# Antibody recognition of a YgjP-like metallopeptidase domain

The target is a YgjP-like metallopeptidase domain-containing protein from Betaproteobacteria, here possibly one domain of it: MRQARQIFQQRLDHFAPLLGVQWKKLALSNAATRWGSARSDGSIRLNWRLLHFRMPVLDYVVAHELSHLRVMNHSAHFWAVVSSVVPDYPALRQQLKTETVPSWR

The starting antibody Fv, with heavy and light chains each numbered sequentially from 1: VH: EVQLVESGGGLVQPGGSLRLSCAASGYTFSDYPIHWVRQAPGKGLEWIGGINIWIGFIIFSPKFKGRFTISADTSKNTAYLQMNSLRAEDTAVYYCARLSYGLSYDYWGQGTLVTVSS VL: DIQMTQSPSSLSASVGDRVTITCRASSSNPDDEVHWYQQKPGKAPKLLIYSTSRLQSGVPSRFSGSRSGTDFTLTISSLQPEDFATYYCQQAEYPSGTFTFGQGTKVEIK

Computed backbone of the complex, before any changes:
């Protein structure tokens, strides 16, 4: 998991200045029902399973959680913040929903 | 149609090296990790390691660290398993498999036999 | 630390029998998922059940998966001639990030 934390930290460090935020803690999560979470104190949790996705999906979740350091709900303002750094987030969000319950053939 | 095809198996002497290839088709190669799993004759499945091709995230079973390396070439849609310092106990059928985002192996190659013998 | 113990290591059964195979973890994590594979001699494994209880496309409905505590179970409700094979469970372990298979269960004709 050391490499996992380094990858997440690199992506957090990439997006944090673009969003004008500072995060303070990173923890890994094995939660079955969430890809990430953020607390107002700067604590970020990211699901370790994201390391098995293509980078745009991982980046979307990173940006999503960092945007919560500005907007704690999922209002239109929140999505405007997300779209400022991940303009194609609707497709990535959809892929995350469909790819975690895949249908083959 | 998603297909994975292993190649590069054969007979090799102890202490030798061998590179296995896993050619992928029918999907966007970089979108899903490729893992290597082996099976010694009459034995169960044993995980070796895998690569998330886009991110470059590589993981190994502690058992194989240092002797085996995993890589991928996106221009050829091919993942590789480089095996060094081979021993008789490395004799097995070697499979590559695609890792789904649910962390199951949804597609497998046919396997390639590696025999390590004097 | 999760270690997958699969039981039985082999069994003999007749066509029509109900067959149950168990995969047990040494520690409990309520968010863990287990996947099940079928392997016939000389063939690659085939995914049957993913995420503990979800049936892979094209797999007959006589196969099912469930969990009770640290026990993950594959059930074949009415064994068919084509079901004689070796079955494996698999998971991705957290926090190690390693992937682990059970040792396998061979289902043979009685």
């Amino acid at each position: 998991m050391r490499q996992a934390r380094q990858i997440f930290q690199q992506r957090l460090d990439h997006f944090a200045p673009l969003l004008g935020v500072q995060w303070k803690k990173l923890a890994l999560s094995n939660a079955a029902t969430r890809w990430g979470s953020a607390r107002s104190d700067g604590s970020i949790r990211l699901n370790w399973r994201l390391l098995h996705f293509r980078m745009p999906v991982l980046d979307y979740v990173v940006a999503h959680e960092l945007s919560h350091l500005r907007v704690m709900n999922h209002s239109a303002h929140f999505w405007a913040v997300v779209s400022s750094v991940v303009p194609d987030y609707p497709a990535l969000r959809q892929q995350l929903k469909t790819e975690t319950v895949p249908s083959w053939r | 149609e998603v297909q994975l095809v292993e190649s590069g198996g054969g007979l090799v002497q102890p202490g030798g090296s061998l590179r296995l290839s896993c050619a992928a088709s029918g999907y966007t190669f970089s979108d899903y990790p490729i893992h290597w799993v082996r099976q010694a004759p009459g034995k169960g499945l044993e995980w070796i390691g895998g690569i998330n091709i886009w991110i470059g995230f590589i993981i190994f079973s502690p058992k194989f660290k240092g002797r085996f390396t995993i890589s991928a070439d996106t221009s050829k849609n091919t993942a590789y398993l480089q095996m060094n310092s081979l021993r008789a106990e490395d004799t097995a059928v070697y499979y590559c498999a695609r890792l789904s985002y649910g962390l199951s192996y949804d597609y497998w190659g046919q396997g390639t036999l590696v025999t390590v013998s004097s | 630390d999760i270690q997958m113990t699969q039981s039985p290591s082999s069994l003999s059964a007749s066509v029509g029998d109900r067959v149950t195979i168990t995969c047990r973890a040494s520690s409990s994590n309520p968010d863990d998922e287990v996947h099940w594979y079928q392997q016939k001699p000389g063939k690659a494994p085939k995914l049957l059940i993913y995420s503990t209880s979800r049936l892979q496309s094209g797999v007959p409905s006589r196969f099912s998966g469930s969990r009770s505590g640290t026990d993950f179970t594959l059930t074949i409700s009415s064994l068919q001639p084509e079901d004689f094979a070796t079955y494996y469970c698999q998971q991705a372990e957290y926090p190690s990030g390693t992937f682990t298979f059970g040792q396998g269960t061979k289902v043979e004709i009685k």

The structures and the effects on binding described here are all computed; none has been measured.

## Around target His52: CDR-L3 and CDR-H3

The first step makes one substitution in CDR-L3, light F99L. It is predicted to be very harmful, and the starting design remains the best design so far. Light Phe99 packs against target His52, on a helix. With leucine, the model finds no pose it can trust. The likely reason is the loss of the aromatic ring, which gave His52 a broad, flat partner.

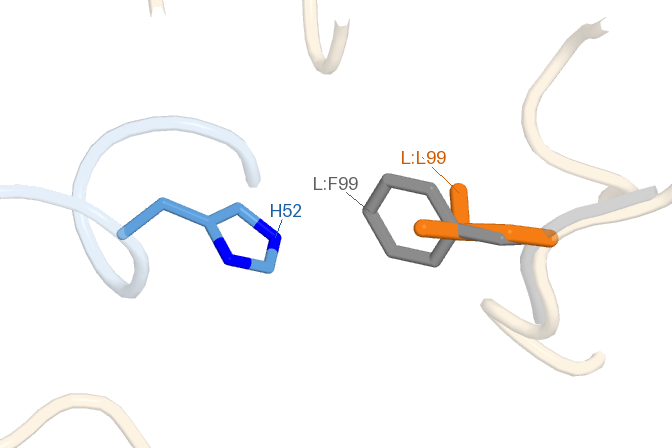
Close-up of light F99L near target His52, the variant laid onto the earlier design's pose, with the old side chain gray, the new one orange and the target residue blue. Dashes in these pictures mark polar contacts in a single prediction; only those that persist from model to model count as bonds in the text.

The next step pairs heavy L99I, in CDR-H3, with light F99Y. By the score the pair is far inferior to the best design so far, which is kept. Heavy Leu99 and light Phe99 both pack on target His52, and neither replacement has a reliable modelled contact. Tyrosine keeps the ring but adds a polar hydroxyl, while isoleucine only changes the shape of a greasy side chain. Either could disturb the packing, and the step cannot say which does.

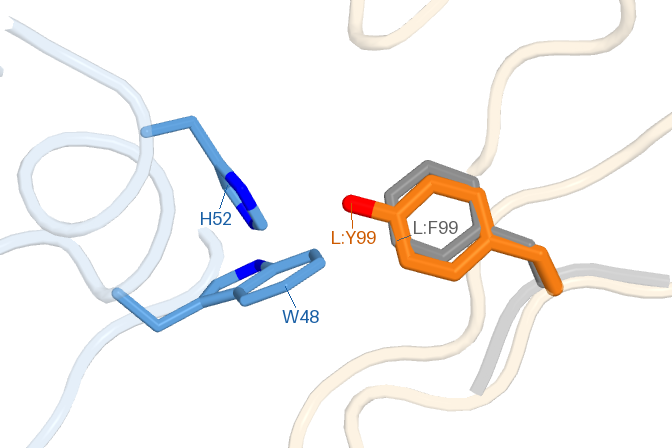
Close-up of light F99Y near target Trp48 and His52, the variant laid onto the earlier design's pose.

## CDR-H2 on the target helices, and the light-chain edge

Heavy F57S in CDR-H2 comes together with light S96N in CDR-L3. The combination is computed to be strongly unfavorable and is not carried forward. Heavy Phe57 lies across target Gln3, Ile7 and Leu51, whereas light Ser96 only grazes target Met1. No dependable placement survives the change. Serine is too small and polar to replace the phenylalanine's greasy surface, which probably matters here, although the light-chain substitution may contribute.

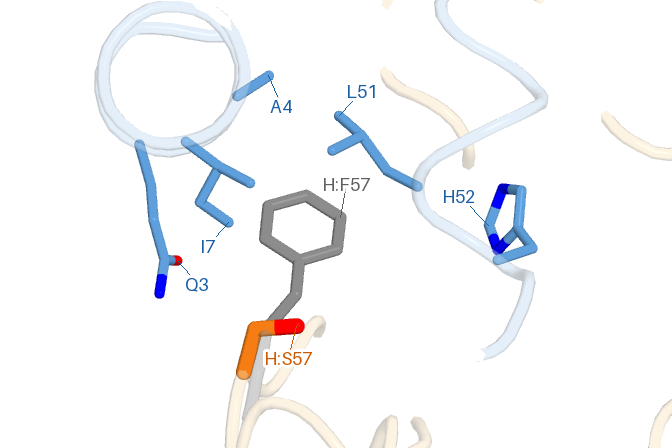
Close-up of heavy F57S near target Gln3, Ala4, Ile7, Leu51 and His52.

Heavy N52D, also in CDR-H2, stands alone in its step. It is predicted to weaken binding greatly, so the best design so far is unchanged. The side chain of heavy Asn52 hydrogen-bonds to the backbone of target Leu51 and Phe53, where the helix gives way to a loop. Aspartate is almost the same size but replaces a neutral amide with a negative charge. That exchange probably spoils the hydrogen bonding, though the variant's pose is too uncertain to show how.

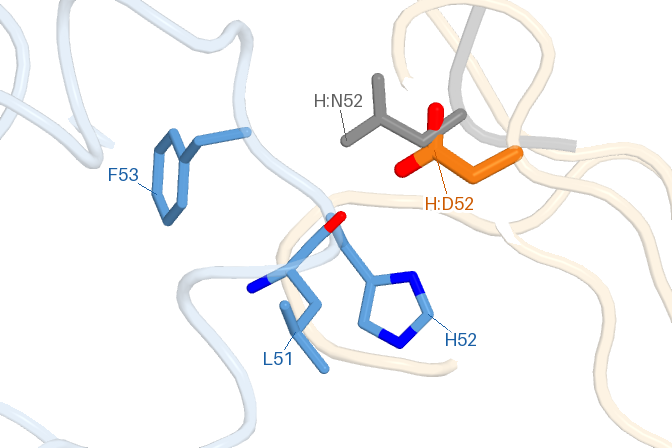
Close-up of heavy N52D near target Leu51, His52 and Phe53.

Two light-chain substitutions follow: R54K in CDR-L2 and A92S in CDR-L3. Together they are far inferior by the score, and neither is kept. Light Arg54 packs on target Val101 in a loop, and light Ala92 on target Trp48 in a helix. Both changes are modest, one keeping the positive charge and the other adding a small hydroxyl. The contacts do not explain so large a predicted loss, nor which substitution causes it.

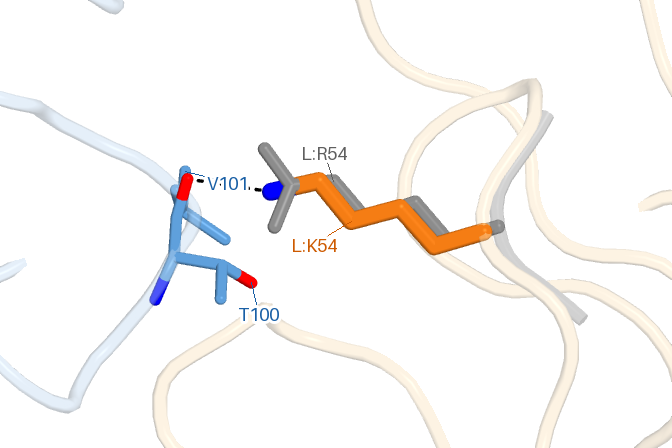
Close-up of light R54K near target Thr100 and Val101.

Back in CDR-H2, the substitution is heavy I55D. It is computed to be highly unfavorable, and the best design so far stands. Heavy Ile55 sits among target Ile7, Leu51 and Met55, all greasy side chains. Once aspartate takes its place, the binding pose is no longer predicted with confidence. A negative charge is poorly suited to such surroundings, which is the probable reason.

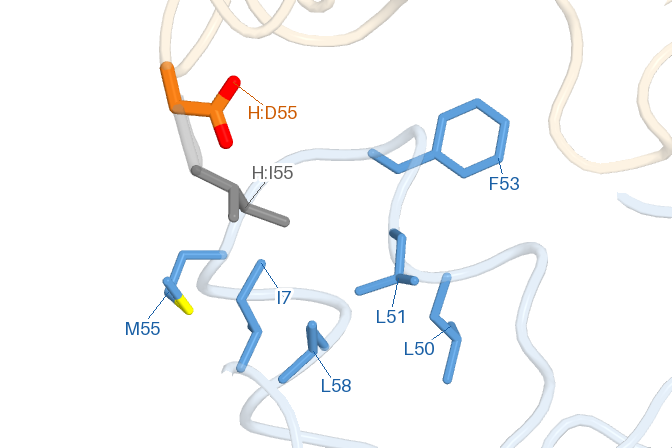
Close-up of heavy I55D near target Ile7, Leu50, Leu51, Phe53, Met55 and Leu58.

The neighboring residue changes in heavy W54I, joined by light N29Y in CDR-L1. The pair is predicted to be very harmful and is dropped. Heavy Trp54 covers target Arg54, Met55 and Pro56, while light Asn29 makes only slight contact with target Asn30. Isoleucine has much less surface than tryptophan and no polar group, so it may hold this patch less well. Because the bulky light-chain tyrosine arrives at the same time, the blame cannot be assigned.

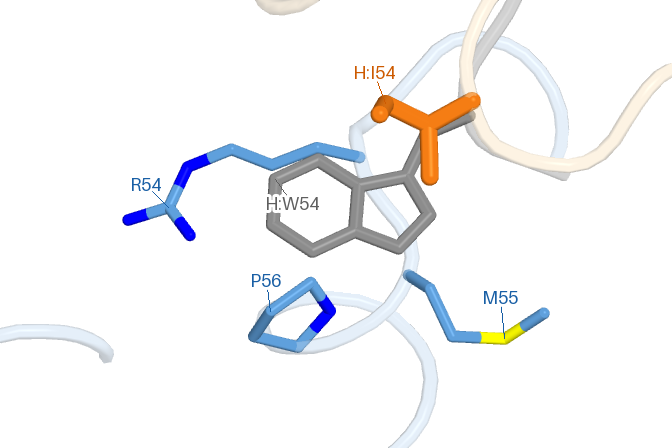
Close-up of heavy W54I near target Arg54, Met55 and Pro56.

## CDR-H3 and the center of CDR-H2

Heavy I59A, at the end of CDR-H2, is combined with heavy L103K in CDR-H3. By the score this version is far inferior, and the best design so far is retained. Heavy Ile59 just brushes target His52, but heavy Leu103 packs on target Trp48, Arg49 and His52. The lysine brings a positive charge close to Arg49, which carries one too. That repulsion is a plausible cause, although the loss of bulk at position 59 is not ruled out.

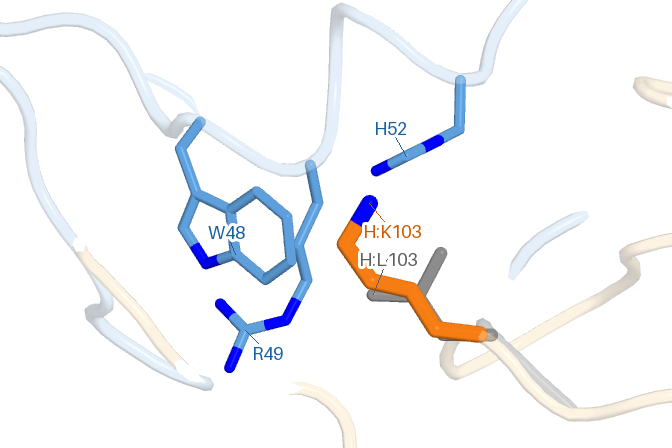
Close-up of heavy L103K near target Trp48, Arg49 and His52, the variant laid onto the earlier design's pose.

Heavy Y101W in CDR-H3 is tried alongside light R54Y in CDR-L2. The two are predicted to weaken binding, plainly but less drastically than the earlier substitutions, and they are not carried forward. Heavy Tyr101 packs on target His52, Phe53 and Glu99, and its side chain hydrogen-bonds to the backbone of Arg54. Tryptophan is larger and lacks the hydroxyl, so it may not reproduce that bond. Light Arg54, which rests on target Val101, changes too, leaving the cause open.

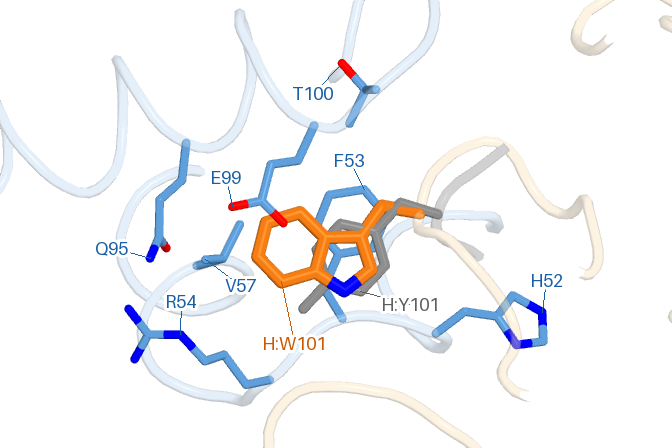
Close-up of heavy Y101W near target His52, Phe53, Arg54, Val57, Gln95, Glu99 and Thr100.

Heavy position 55 is now changed to tryptophan, I55W, with nothing else altered. This is computed to be strongly unfavorable, and isoleucine stays. The place between target Ile7, Leu51 and Met55 that seemed unsuited to a charge does not appear to welcome a large ring either. Tryptophan is greasy enough, so its size is the likelier problem, but no trustworthy pose exists to confirm a clash.

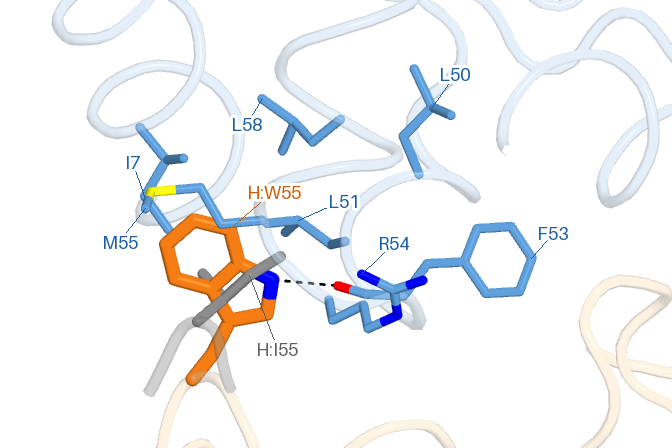
Close-up of heavy I55W near target Ile7, Leu50, Leu51, Phe53, Arg54, Met55 and Leu58.

## CDR-L3 beside target Met1 and Trp48

Light P95M is a single substitution in CDR-L3. It is predicted to be very harmful, and the best design so far does not change. Light Pro95 has only marginal contact with target Met1, so lost contacts do not account for the result. Proline is rigid and methionine flexible; the substitution may therefore loosen the loop that presents its neighbors.

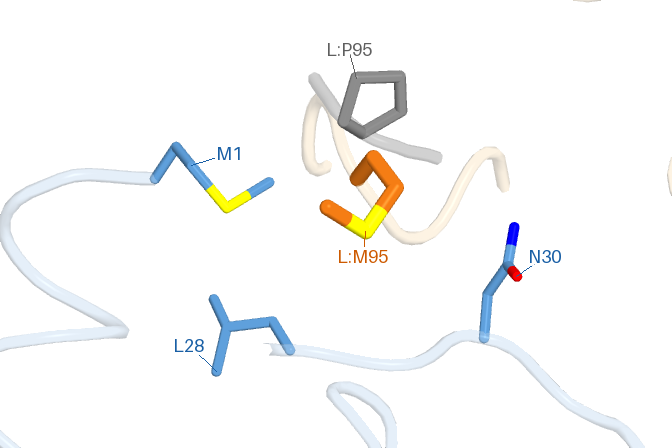
Close-up of light P95M near target Met1, Leu28 and Asn30.

A few residues earlier in the same loop, light A92Y is tested alone. By the score it is far inferior, and alanine is kept. Light Ala92 packs closely on target Trp48, and the tyrosine variant has no settled pose. A side chain this much larger probably does not fit where a methyl group did.

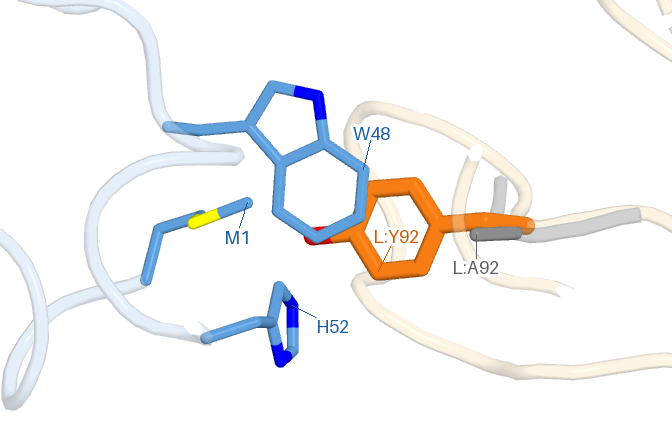
Close-up of light A92Y near target Met1, Trp48 and His52, the variant laid onto the earlier design's pose.

Light G97F places a large ring where CDR-L3 had no side chain. It is predicted to strengthen binding and becomes the best design so far. Light Gly97 scarcely touched target Met1 and Trp48; Phe97 packs on both and also reaches Ala4. Nearby, heavy Phe57 gains contact with Ala4, and the backbone of heavy Ile58 hydrogen-bonds to Gln3. There are costs: heavy Tyr32 loses its hydrogen bond to Glu99, and light Tyr94 its packing on Ser29. The added greasy surface probably outweighs them.

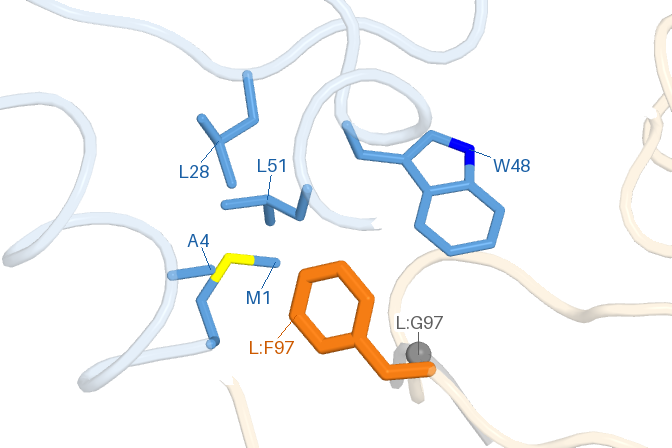
Close-up of light G97F near target Met1, Ala4, Leu28, Trp48 and Leu51.

## CDR-L1 at target Asn30, and CDR-H3 near target Glu99

Starting from the Phe97 design, light N29D changes one residue in CDR-L1. It is predicted to be harmless, with no clear gain, and is not adopted at this step. Light Asn29 barely met target Asn30, whereas Asp29 hydrogen-bonds to it. Heavy Tyr101 also gains a hydrogen bond to the backbone of Arg54. The new bond at Asn30 may simply be worth little at the edge of the interface.

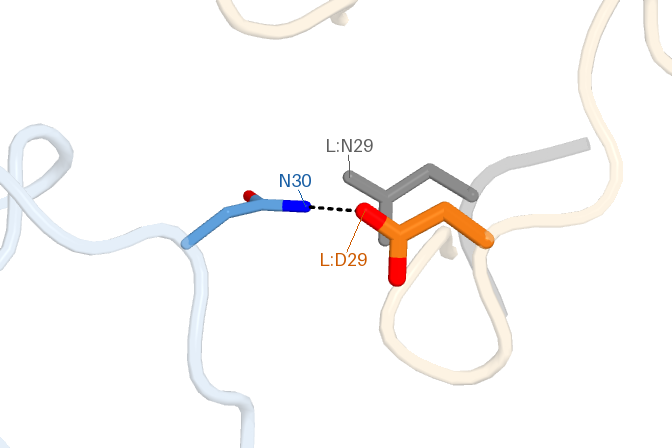
Close-up of light N29D near target Asn30.

The same light N29D now joins heavy G102S in CDR-H3. The pair is superior by the score, and both substitutions enter the best design so far. Asp29 again bonds to target Asn30, and light Asp32 does so as well. Heavy Tyr32 regains its bond to Glu99, and heavy Tyr101 hydrogen-bonds to the backbone of Arg54. In exchange, heavy Ile55 loses Leu51 and Tyr101 loses His52. Heavy Ser102 itself only skims Glu99 and Val101. Since N29D alone was neutral, the gain seems to need G102S, but its own contacts do not show why.

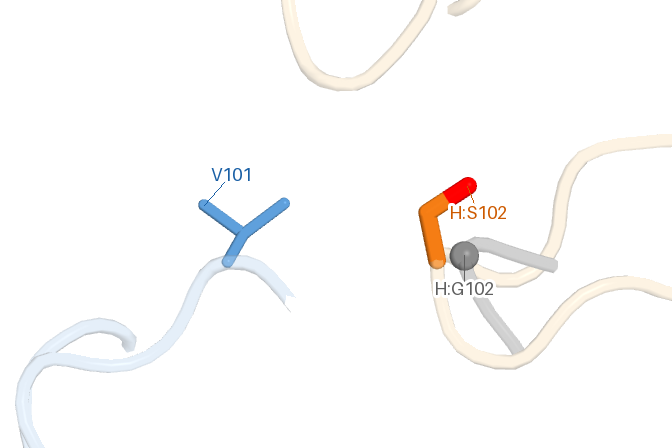
Close-up of heavy G102S near target Val101.

Heavy L99S and heavy Y101W then alter CDR-H3 together. They are computed to be strongly unfavorable, and neither is retained. Leu99 had packed on target His52; Ser99 holds no lasting contact. Trp101 keeps Phe53, Glu99 and Thr100 but loses Gln95, and its hydrogen bond moves from the backbone of Arg54 to that of Glu99. Heavy Tyr32 loses its bond to Glu99, while Ile55 regains Leu51. The small, polar serine probably sacrifices useful greasy packing, though the two effects cannot be separated.

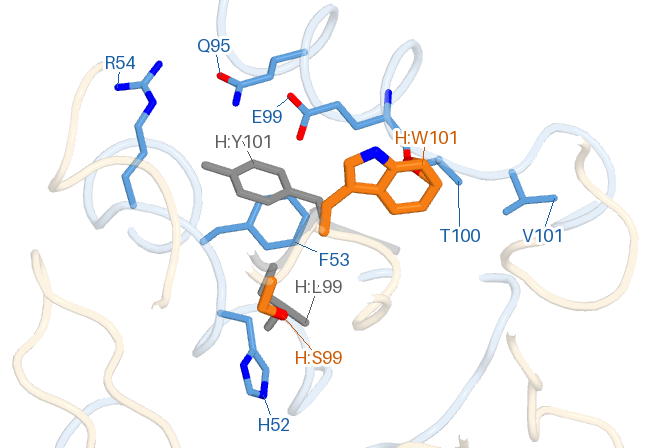
Close-up of heavy L99S and Y101W near target His52, Phe53, Arg54, Gln95, Glu99, Thr100 and Val101.

## The heavy-chain edge at target Arg54

Heavy W54S returns to CDR-H2 with a much smaller side chain. It is predicted to be helpful, and serine is carried forward. Trp54 had packed on target Arg54, Met55 and Pro56. Ser54 keeps the contact with Arg54, gives up Pro56, and hydrogen-bonds through its side chain to the backbone of Met55. Heavy Ile55 now packs on Leu51 and Leu58 too. A small polar group probably suits this edge by bonding without crowding, something isoleucine could not offer in the earlier paired step.

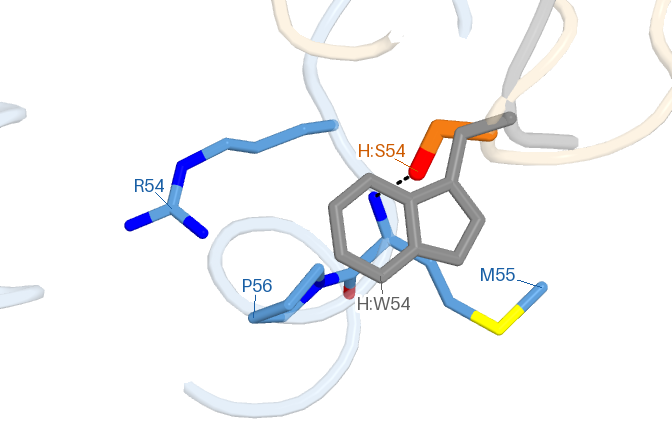
Close-up of heavy W54S near target Arg54, Met55 and Pro56.

Heavy D31S, in CDR-H1, faces the same target arginine. It is predicted to weaken binding plainly, so Asp31 remains. The aspartate packs on target Arg54, but serine hardly reaches it. Heavy Ile55 picks up Arg54, Phe57 picks up His52, and Tyr101 hydrogen-bonds to Gln95, yet these gains do not compensate in the prediction. The loss of a negative charge near a positive one is the likely reason.

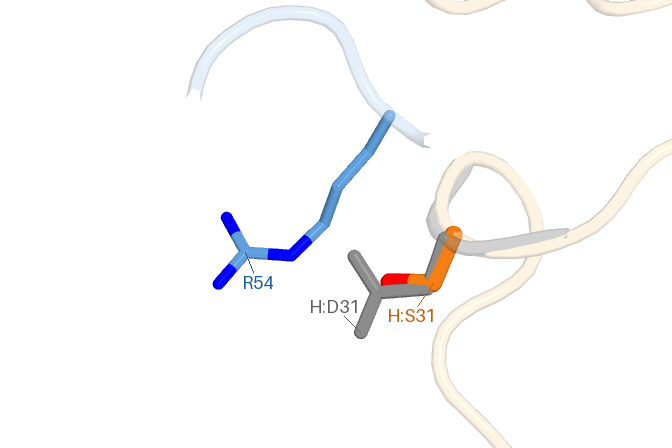
Close-up of heavy D31S near target Arg54.

The overall best is therefore the design with light G97F, light N29D, heavy G102S and heavy W54S, which is predicted to bind far better than the starting antibody: VH: EVQLVESGGGLVQPGGSLRLSCAASGYTFSDYPIHWVRQAPGKGLEWIGGINISIGFIIFSPKFKGRFTISADTSKNTAYLQMNSLRAEDTAVYYCARLSYSLSYDYWGQGTLVTVSS VL: DIQMTQSPSSLSASVGDRVTITCRASSSDPDDEVHWYQQKPGKAPKLLIYSTSRLQSGVPSRFSGSRSGTDFTLTISSLQPEDFATYYCQQAEYPSFTFTFGQGTKVEIK

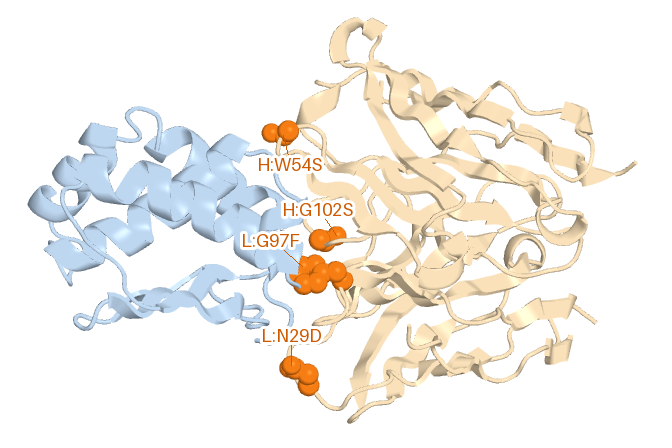
The whole final complex, with the target pale blue, the binder pale orange and the side chains that differ from the start shown as orange spheres.

## What this target wants from a binder

The predictions favor a greasy core of well-fitted side chains. Heavy Ile55 belongs among target Ile7, Leu51, Met55 and Leu58, where both a charge and a much larger ring are predicted to be harmful. Heavy Phe57 alongside it, and heavy Leu99 and Leu103 over His52 and Trp48, also look best left greasy, though their replacements were only tried in pairs.

In CDR-L3, a large aromatic at light 97 is favored against Met1, Ala4 and Trp48. Light 99 favors phenylalanine on His52, most clearly over leucine. Light 92 should stay small, since tyrosine is computed to be unfavorable there, and light Pro95 is best kept even though it touches little.

Polar groups matter where they meet a specific partner. The predictions favor asparagine at heavy 52 for the backbone of Leu51 and Phe53, aspartate at heavy 31 near Arg54, and serine rather than tryptophan at heavy 54. Heavy Tyr101 appears preferable to tryptophan, but both tests included another substitution. Aspartate at light 29 is harmless alone, and serine at heavy 102 is supported only in its company. Light Arg54 is also worth keeping, with the same caution about paired changes.

The things to avoid are charge inside the greasy core, extra bulk where the fit is already close, and the loss of side chains that reach the target backbone.